The target is a bacterial small CPxCG-related zinc finger protein.

Target sequence: MHRSEAEELEQCASCGAEVAPEDRTFPISDEEVLCFACAVRRGGAFDDPHDRWSAPPDISDLVRTRP

Starting antibody Fv, numbered sequentially along each chain: VH: QVQLVQSGAEVKKPGSSVKVSCKASGYTFSNYFTSWVRQAPGQGLEYLGIILPSENFTNYNEKFKGRVTITADKSTSTAYMELSSLRSEDTAVYYCARDQPASGGGGQPDFVWGQGTMVTVSS VL: DVVMTQSPLSLPVTLGQPASISCRSSQSFVRSNGKTFLYWFQQRPGQSPRRLIYEGSNRFSGVPDRFSGSGSGTDFTLKISRVEAEDVGVYYCMQAYTLKETFGQGTKLEIK

The two are predicted to dock like this:
Amino acid sequence: MHRSEAEELEQCASCGAEVAPEDRTFPISDEEVLCFACAVRRGGAFDDPHDRWSAPPDISDLVRTRP
Amino acid sequence: QVQLVQSGAEVKKPGSSVKVSCKASGYTFSNYFTSWVRQAPGQGLEYLGIILPSENFTNYNEKFKGRVTITADKSTSTAYMELSSLRSEDTAVYYCARDQPASGGGGQPDFVWGQGTMVTVSS
Amino acid sequence: DVVMTQSPLSLPVTLGQPASISCRSSQSFVRSNGKTFLYWFQQRPGQSPRRLIYEGSNRFSGVPDRFSGSGSGTDFTLKISRVEAEDVGVYYCMQAYTLKETFGQGTKLEIK
């Protein structure tokens, strides 16, 4: 595995913006996240005092639909 | 009272740049998305981009990526949109709008529009 | 890109009669939490757009109850139960499902 590829910033699954490990994101899967802006846009609510999402964003368009 | 006041009309030559300002009042500016939309004469509305100042976040319509830069000054509650390499097709009214709050959670969307800024590009 | 298609593009209406404007999106909006990312705006002649409807069917504060929105998935409708002279203008639907907002072409409502 190439070291530099493992260190590249993740990208938001919706808008493609680069996200840092310390950024507030919403995990879609082990491999995909939404950036804060896209999560909020989709109806997510972040609970600042408790450092967590109190309402999830709508990710139905980002999850593969099985036939 | 929520209000967005934009800078005045501009006449520009092709190849130049324009920077439109949008001063917000009556709300916590940095905690809301501000979107930019334009309207060519007799035409519909077209998204340019969006900014969330509290997260230092911007996103652009790919059609304009490379020519549009959206910034904000939190201390003056002012958003800016700069369009470079102007063409006659860029003649339009440019609007800013207060978009949804960063608080999210299904908070009421709150689209309040600025008065618009006419940009005319002619030789 | 999500394409929003409005019909009709020109809508002459007799004063006091109902009006109906259709908006169709190129993608189905599947809502896991019941929310719809669809808005309606009114633009009177010479003015900036004015908010009317959010989440497909909810009126913004100050919008008269003669305006109503309905629909889901790909098909949405704005209705005016009784058109008044002040309703003249162009009506736009907009989707905000992602950060990139896209608008319908607009429907020009005129009193005939």
């Amino acid at each position: 595995m190439h070291r530099s590829e493992a260190e590249e910033l993740e990208q938001c699954a919706s808008c493609g913006a680069e996200v840092a490990p310390e950024d507030r994101t919403f995990p879609i899967s082990d491999e995909e996240v939404l950036c804060f802006a896209c999560a909020v846009r989709r109806g997510g609510a972040f609970d600042d005092p408790h450092d967590r999402w109190s309402a999830p964003p709508d990710i139905s368009d980002l999850v593969r639909t099985r036939p | 009272q929520v209000q967005l006041v934009q800078s005045g009309a501009e006449v520009k030559k092709p190849g130049s740049s324009v920077k439109v300002s949008c001063k917000a009042s009556g709300y916590t500016f940095s905690n809301y998305f501000t979107s930019w939309v334009r309207q060519a004469p007799g035409q519909g509305l077209e998204y340019l981009g969006i900014i969330l100042p509290s997260e230092n976040f911007t996103n652009y319509n790919e059609k304009f990526k490379g020519r549009v830069t959206i910034t904000a000054d939190k201390s003056t509650s002012t958003a800016y949109m700069e369009l470079s390499s102007l063409r006659s097709e860029d003649t339009a009214v440019y609007y800013c709008a207060r978009d949804q709050p960063a608080s999210g959670g299904g908070g009421q969307p709150d689209f309040v529009w600025g008065q618009g800024t006419m940009v005319t590009v002619s030789s | 890109d999500v394409v929003m298609t409005q019909s009709p593009l020109s809508l002459p209406v007799t004063l006091g009669q109902p009006a109906s404007i259709s908006c169709r999106s190129s993608q189905s909006f599947v809502r896991s939490n019941g929310k719809t990312f669809l808005y309606w705006f009114q633009q009177r002649p010479g003015q900036s757009p004015r908010r009317l409807i959010y989440e497909g069917s909810n009126r913004f504060s100050g919008v008269p109850d003669r305006f109503s929105g309905s629909g889901s998935g790909t098909d949405f409708t704005l209705k005016i139960s009784r058109v008044e002279a002040e309703d003249v203008g162009v009506y736009y639907c907009m989707q905000a499902y992602t950060l990139k907002e896209t608008f319908g072409q607009g429907t020009k409502l005129e009193i005939k």

Every structure and outcome here reflects how a computational model sees the interface, and none was measured in a lab.

## Step 1: Heavy-chain Q100Y

Heavy-chain Q100, in CDR-H3, hydrogen-bonds to the target's V40 backbone and to R41, which it also lies against. What does Q100Y do here?

It is predicted to diminish binding, so the starting design remains the current lead. Tyrosine still rests on R41 but makes neither hydrogen bond, which suggests that packing alone cannot replace glutamine's polar contacts.

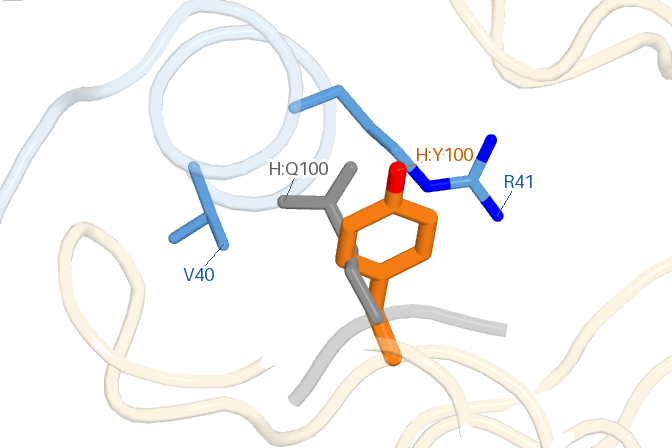
Heavy-chain Q100Y, with the old side chain in gray, the new one in orange, and target V40 and R41 in blue. The close-ups each come from a single predicted structure, whose polar contacts are dashed; the text goes by what most predictions agree on, which may be fewer bonds.

## Step 2: Heavy-chain E55W/P101F, light-chain V30T

Heavy-chain E55, in CDR-H2, forms a salt bridge with target R24 and leans on F36. Heavy-chain P101 grazes target V40, and light-chain V30 grazes target D58. What happens when all three change?

The modelled interface deteriorates sharply, and no reliable pose emerges. Losing a charge pair while adding bulky rings may be responsible, but no single swap can be blamed.

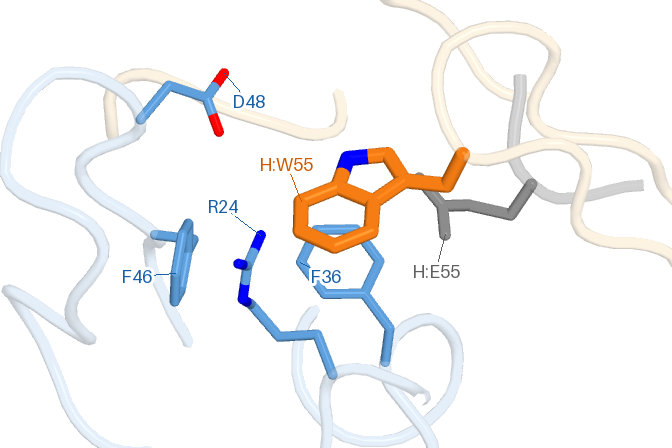
Heavy-chain E55W beside target R24, F36, F46 and D48.

## Step 3: Heavy-chain F57L/S103N

Heavy-chain F57, in CDR-H2, covers target C15, C35 and A37, while heavy-chain S103 skims target G44, A45 and F46. How does F57L/S103N fare?

The pair is predicted to diminish binding. Leucine meets target F36 and A37 but leaves the cysteines, and N103 only brushes F46. Light-chain L99 also loses target C15. Despite gains elsewhere, poorer coverage of the cysteines is a plausible cause.

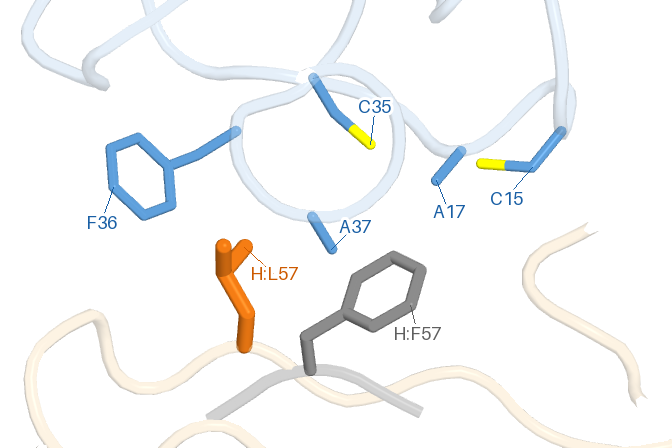
Heavy-chain F57L with target C15, C35, F36 and A37.

## Step 4: Heavy-chain F57L/A102D/G107S

What if the same swap over the target's cysteines comes with changes at heavy-chain A102, which lightly touches target F36 and V40, and heavy-chain G107, which has no lasting contact?

The modelled interface deteriorates severely, leaving the binder without a dependable placement. Aspartate near nonpolar side chains may add to the cost of losing the ring, though that is conjecture.

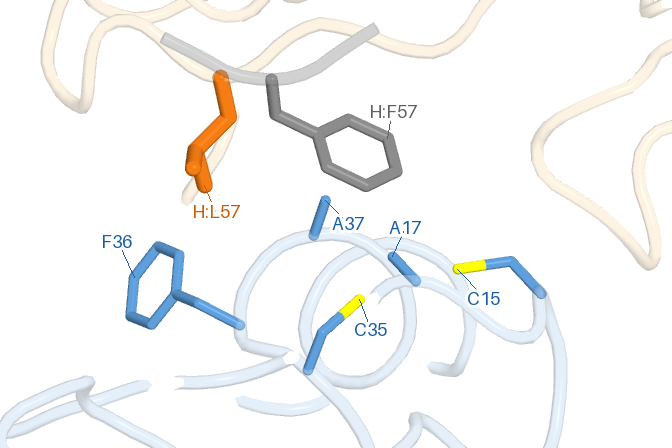
Heavy-chain F57L near target C15, A17, C35, F36 and A37.

## Step 5: Light-chain E101L

Light-chain E101, in CDR-L3, forms a salt bridge with target R41. What follows when E101L makes this position nonpolar?

The swap is predicted to boost binding and joins the current lead. Leucine only grazes R41, so the contacts do not explain the gain. Perhaps, with heavy-chain D99 already paired to that arginine, stripping water from another carboxylate costs more than it returns.

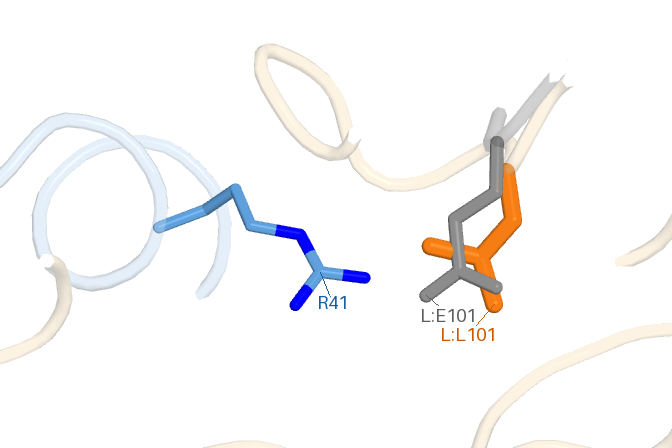
Light-chain E101L next to target R41.

## Step 6: Heavy-chain E55P

Heavy-chain E55 pairs with target R24 and rests against F36. What does proline do in its place?

The modelled interface deteriorates. Proline keeps the F36 contact but loses the salt bridge. Hydrogen bonds from heavy-chain Q100 to target V40 and from light-chain L99 to target R41 also disappear. The missing charge probably matters, and proline's rigid backbone may shift the fit.

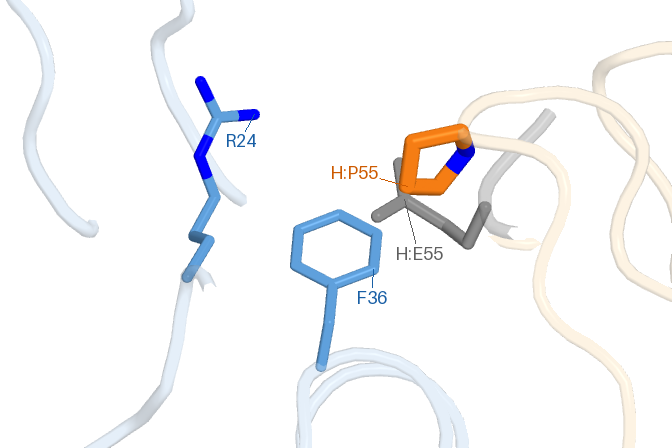
Heavy-chain E55P with target R24 and F36.

## Step 7: Heavy-chain Q100Y, light-chain S32H

Light-chain S32, in CDR-L1, sits against target D58 and makes a backbone hydrogen bond to it. What if it becomes histidine while tyrosine replaces heavy-chain Q100, the hydrogen-bonding partner of target V40 and R41?

Together they are predicted to diminish binding greatly, and the complex finds no convincing arrangement. Q100Y alone cost less on the starting design, so histidine may add crowding near D58.

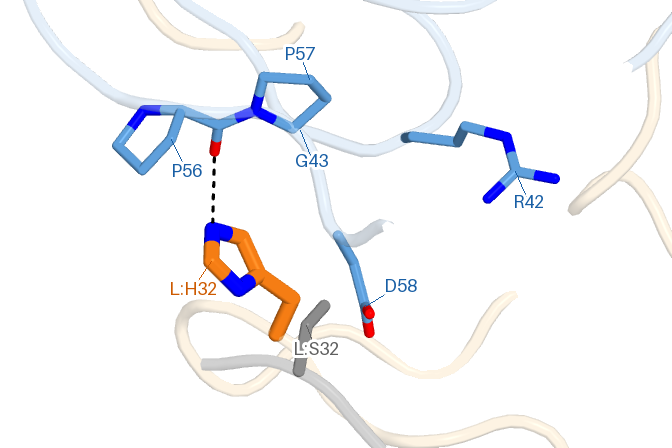
Light-chain S32H near target R42, G43, P56, P57 and D58.

## Step 8: Heavy-chain F33V

Heavy-chain F33, in CDR-H1, presses against target A37. How does the smaller, still hydrophobic valine compare?

With this swap alone, the modelled interface deteriorates drastically and no trustworthy pose remains. Alanine offers only a methyl group, so the binder probably needs a large side chain to reach it and fill the surrounding space.

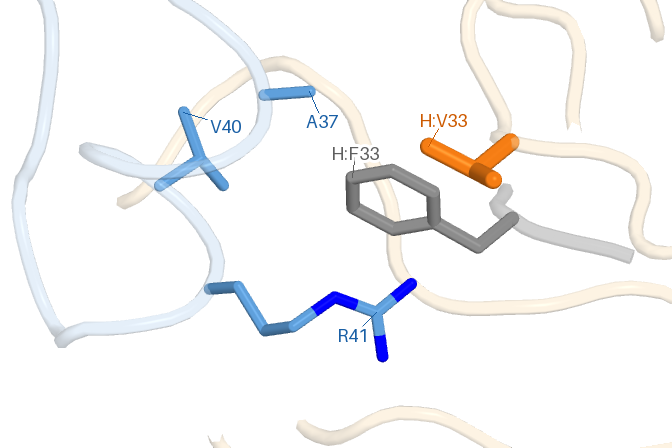
Heavy-chain F33V facing target A37, V40 and R41.

## Step 9: Heavy-chain T58K, light-chain F29L/F37Y

Light-chain F37, in CDR-L1, lies against target R42, whereas heavy-chain T58 and light-chain F29 have no consistent target contact. What comes of swapping all three?

The modelled interface improves, and all three enter the current lead. K58 and L29 still lack steady contacts, and Y37 only skims target R41, R42 and G43. Light-chain R31 gains a salt bridge with target D58, though it also nears the like-charged R42. CDR-L1 may have settled differently, but the credit cannot be assigned to one swap.

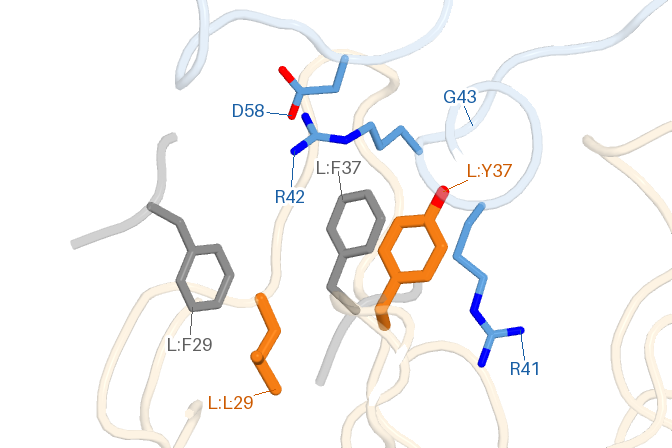
Light-chain F29L/F37Y with target R41, R42, G43 and D58.

## Step 10: Heavy-chain I50F

Heavy-chain I50, in CDR-H2, makes only glancing contact with target R41. What does a phenylalanine do there?

I50F is predicted to diminish binding substantially. The ring reaches target A37, but heavy-chain L52 loses that residue and heavy-chain F57 loses target C15. Although light-chain L99 picks up both, the added bulk seems to displace well-seated neighbours.

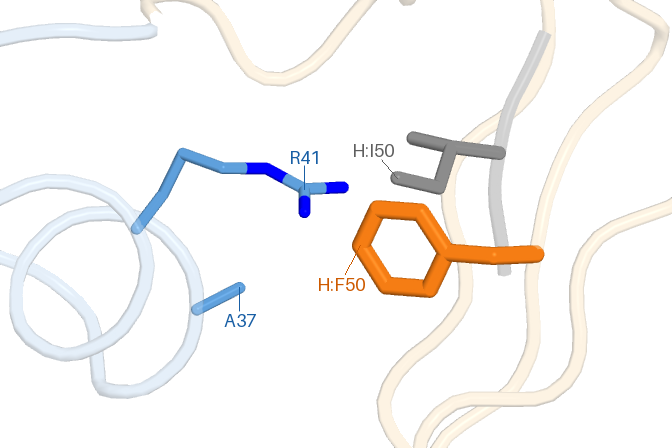
Heavy-chain I50F beside target A37 and R41.

## Step 11: Heavy-chain L52W, light-chain A96Y/Y97R

In the current lead, heavy-chain L52 rests on target A37, while light-chain A96 and Y97 brush target R41 and D58, respectively. How do two new rings and an arginine fare?

The modelled interface deteriorates markedly. W52 meets target F36, Y96 still only brushes R41, and R97 forms a salt bridge with target D61. Meanwhile heavy-chain E55 loses F36 and heavy-chain F57 loses target C15. Disturbed CDR-H2 packing may outweigh the new charge pair, though the swaps are not separated.

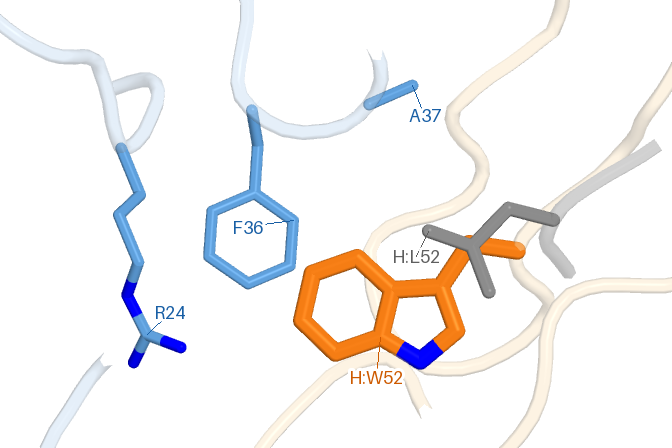
Heavy-chain L52W among target R24, F36 and A37.

## Step 12: Heavy-chain D99N

Heavy-chain D99, in CDR-H3, makes a salt bridge with target R41. What if it keeps its shape but loses its charge?

D99N is predicted to diminish binding steeply. Asparagine scarcely touches R41, and packing contacts drop away in CDR-H2 and CDR-L1. The charge itself appears to anchor the arginine, perhaps all the more with light-chain E101 gone.

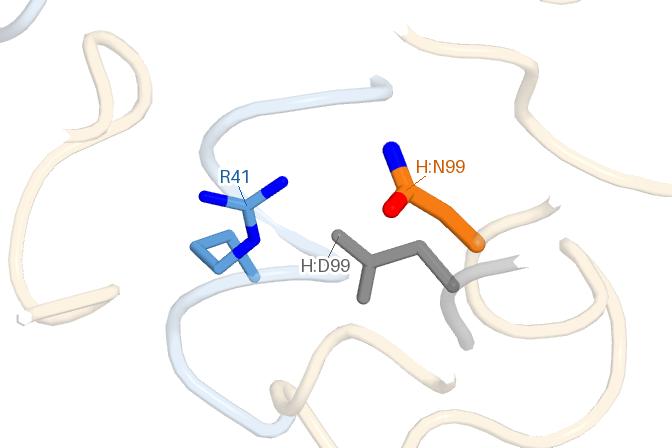
Heavy-chain D99N next to target R41.

## Step 13: Heavy-chain D99A/Q100Y

Heavy-chain D99 and Q100 both hold target R41, one by a salt bridge and the other by hydrogen bonding and packing. What does changing them together do?

The modelled interface deteriorates severely, with no credible pose to inspect. Neither replacement is likely to reproduce the polar grip on R41, in keeping with the single swaps at these positions.

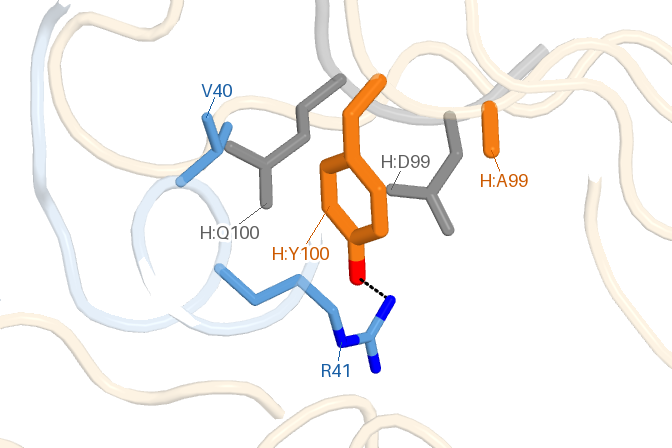
Heavy-chain D99A/Q100Y with target V40 and R41.

## Step 14: Heavy-chain F57M

Heavy-chain F57 spans target C15, C35 and A37. How does a flexible methionine compare on this patch?

It is predicted to diminish binding. Methionine keeps C35 and A37 but, like leucine earlier, misses C15. A broad, flat ring probably covers this surface better than an aliphatic chain.

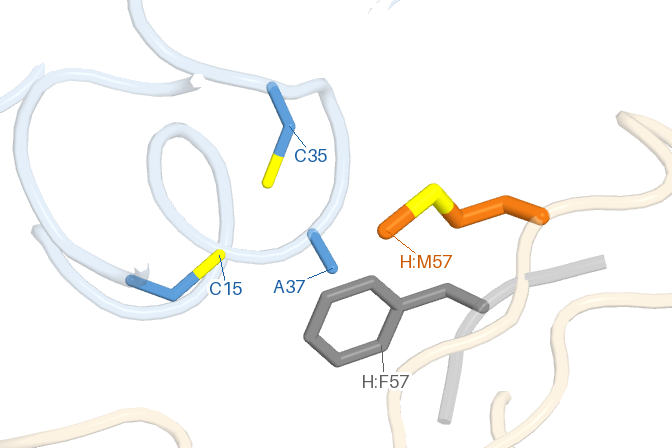
Heavy-chain F57M near target C15, C35 and A37.

## Step 15: Heavy-chain E55Y/G104N

Heavy-chain E55 contacts target F36 and bridges to R24, while heavy-chain G104 just reaches target V40 and G44. What do tyrosine and asparagine bring?

The modelled interface deteriorates. Y55 hydrogen-bonds to target R24 and D48 and lies against R24 and F36, while N104 has no stable contact. These additions may not repay the lost salt bridge, although removing a flexible glycine could also contribute.

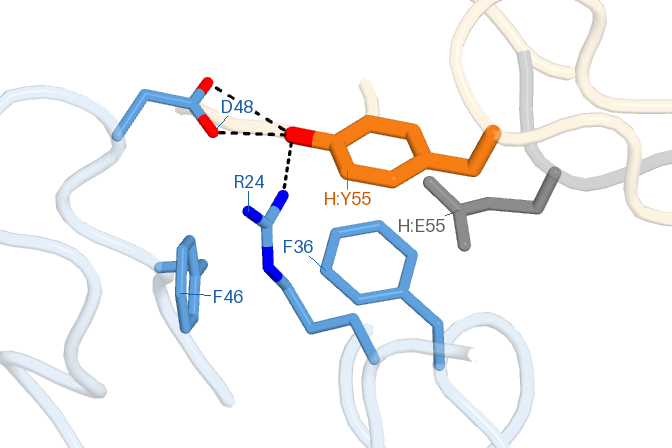
Heavy-chain E55Y beside target R24, F36, F46 and D48.

## Step 16: Light-chain Y37H/T98Q/L101K

Light-chain Y37, T98 and L101 all lightly touch target R41, and Y37 also skims R42 and G43. What happens when this rim is changed?

The combination is predicted to diminish binding heavily, and the binder's placement becomes uncertain. Repulsion between the new lysine and R41 is a reasonable suspect, but the other swaps may share the blame.

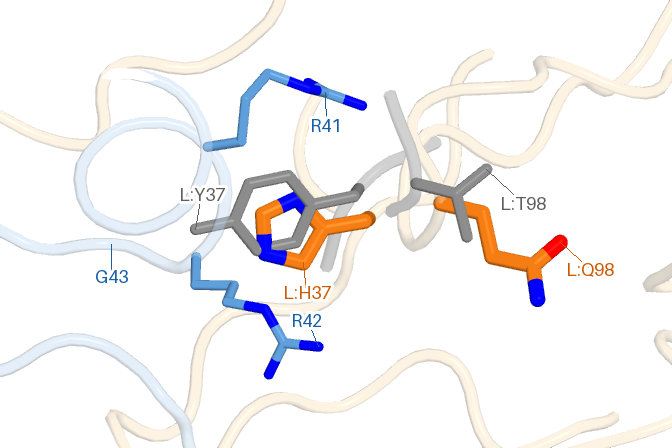
Light-chain Y37H/T98Q near target R41, R42 and G43.

## Step 17: Heavy-chain P101G, light-chain A96D

Heavy-chain P101, in CDR-H3, grazes target V40, and light-chain A96, in CDR-L3, grazes target R41. What do glycine and aspartate do here?

The pair is predicted to boost binding and joins the current lead. G101 still only grazes V40, while D96 makes a backbone hydrogen bond to R41. Light-chain Y37 now lies against R41 and hydrogen-bonds to its backbone. Nearby negative charge or a more flexible CDR-H3 may help seat the arginine, but neither swap is tested alone.

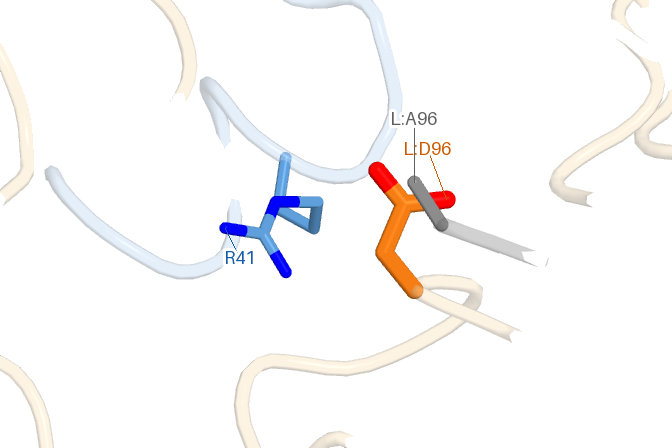
Light-chain A96D next to target R41.

## What the predictions favor

The best design overall carries heavy-chain T58K/P101G and light-chain F29L/F37Y/A96D/E101L. Its modelled interface improves greatly over the start and is predicted with confidence.

Final sequence: VH: QVQLVQSGAEVKKPGSSVKVSCKASGYTFSNYFTSWVRQAPGQGLEYLGIILPSENFKNYNEKFKGRVTITADKSTSTAYMELSSLRSEDTAVYYCARDQGASGGGGQPDFVWGQGTMVTVSS VL: DVVMTQSPLSLPVTLGQPASISCRSSQSLVRSNGKTYLYWFQQRPGQSPRRLIYEGSNRFSGVPDRFSGSGSGTDFTLKISRVEAEDVGVYYCMQDYTLKLTFGQGTKLEIK

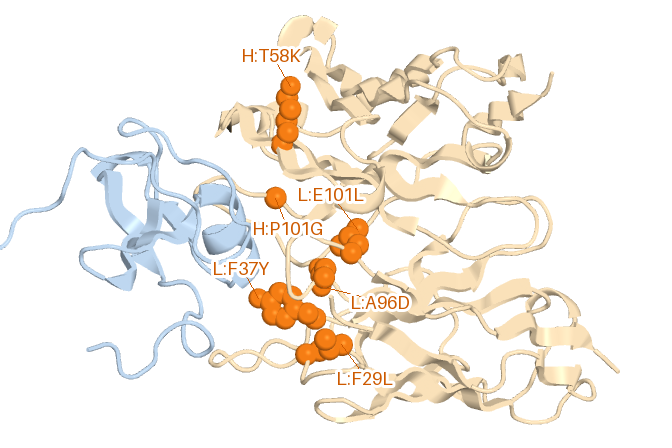
The whole final complex, with the target in pale blue, the binder in pale orange, and side chains that differ from the start as orange spheres.

The predictions favor a binder built around target R41, with a negative charge at heavy-chain 99 and a hydrogen-bonding glutamine at heavy-chain 100. Light-chain Y37, D96 and T98 add hydrogen bonds involving backbone atoms, and light-chain L99 adds packing. Not every salt bridge to this arginine helps, since leucine is preferred to glutamate at light-chain 101.

On the nonpolar patch of target C15, C35, F36, A37 and V40, they favor aromatic rings at heavy-chain 33 and 57, with medium-sized aliphatic residues at heavy-chain 50 and 52. Complementary polar groups complete the site: heavy-chain E55 pairs with target R24, light-chain R31 pairs with target D58 and D61, and light-chain S32 hydrogen-bonds to D58.

They disfavor neutralizing heavy-chain D99 or E55, putting tyrosine at heavy-chain 100, and giving up the rings of heavy-chain F33 or F57. Extra bulk at heavy-chain 50 also fares poorly. Bulk at heavy-chain 52 and a positive charge at light-chain 101 look risky too, though that evidence comes only from combined swaps.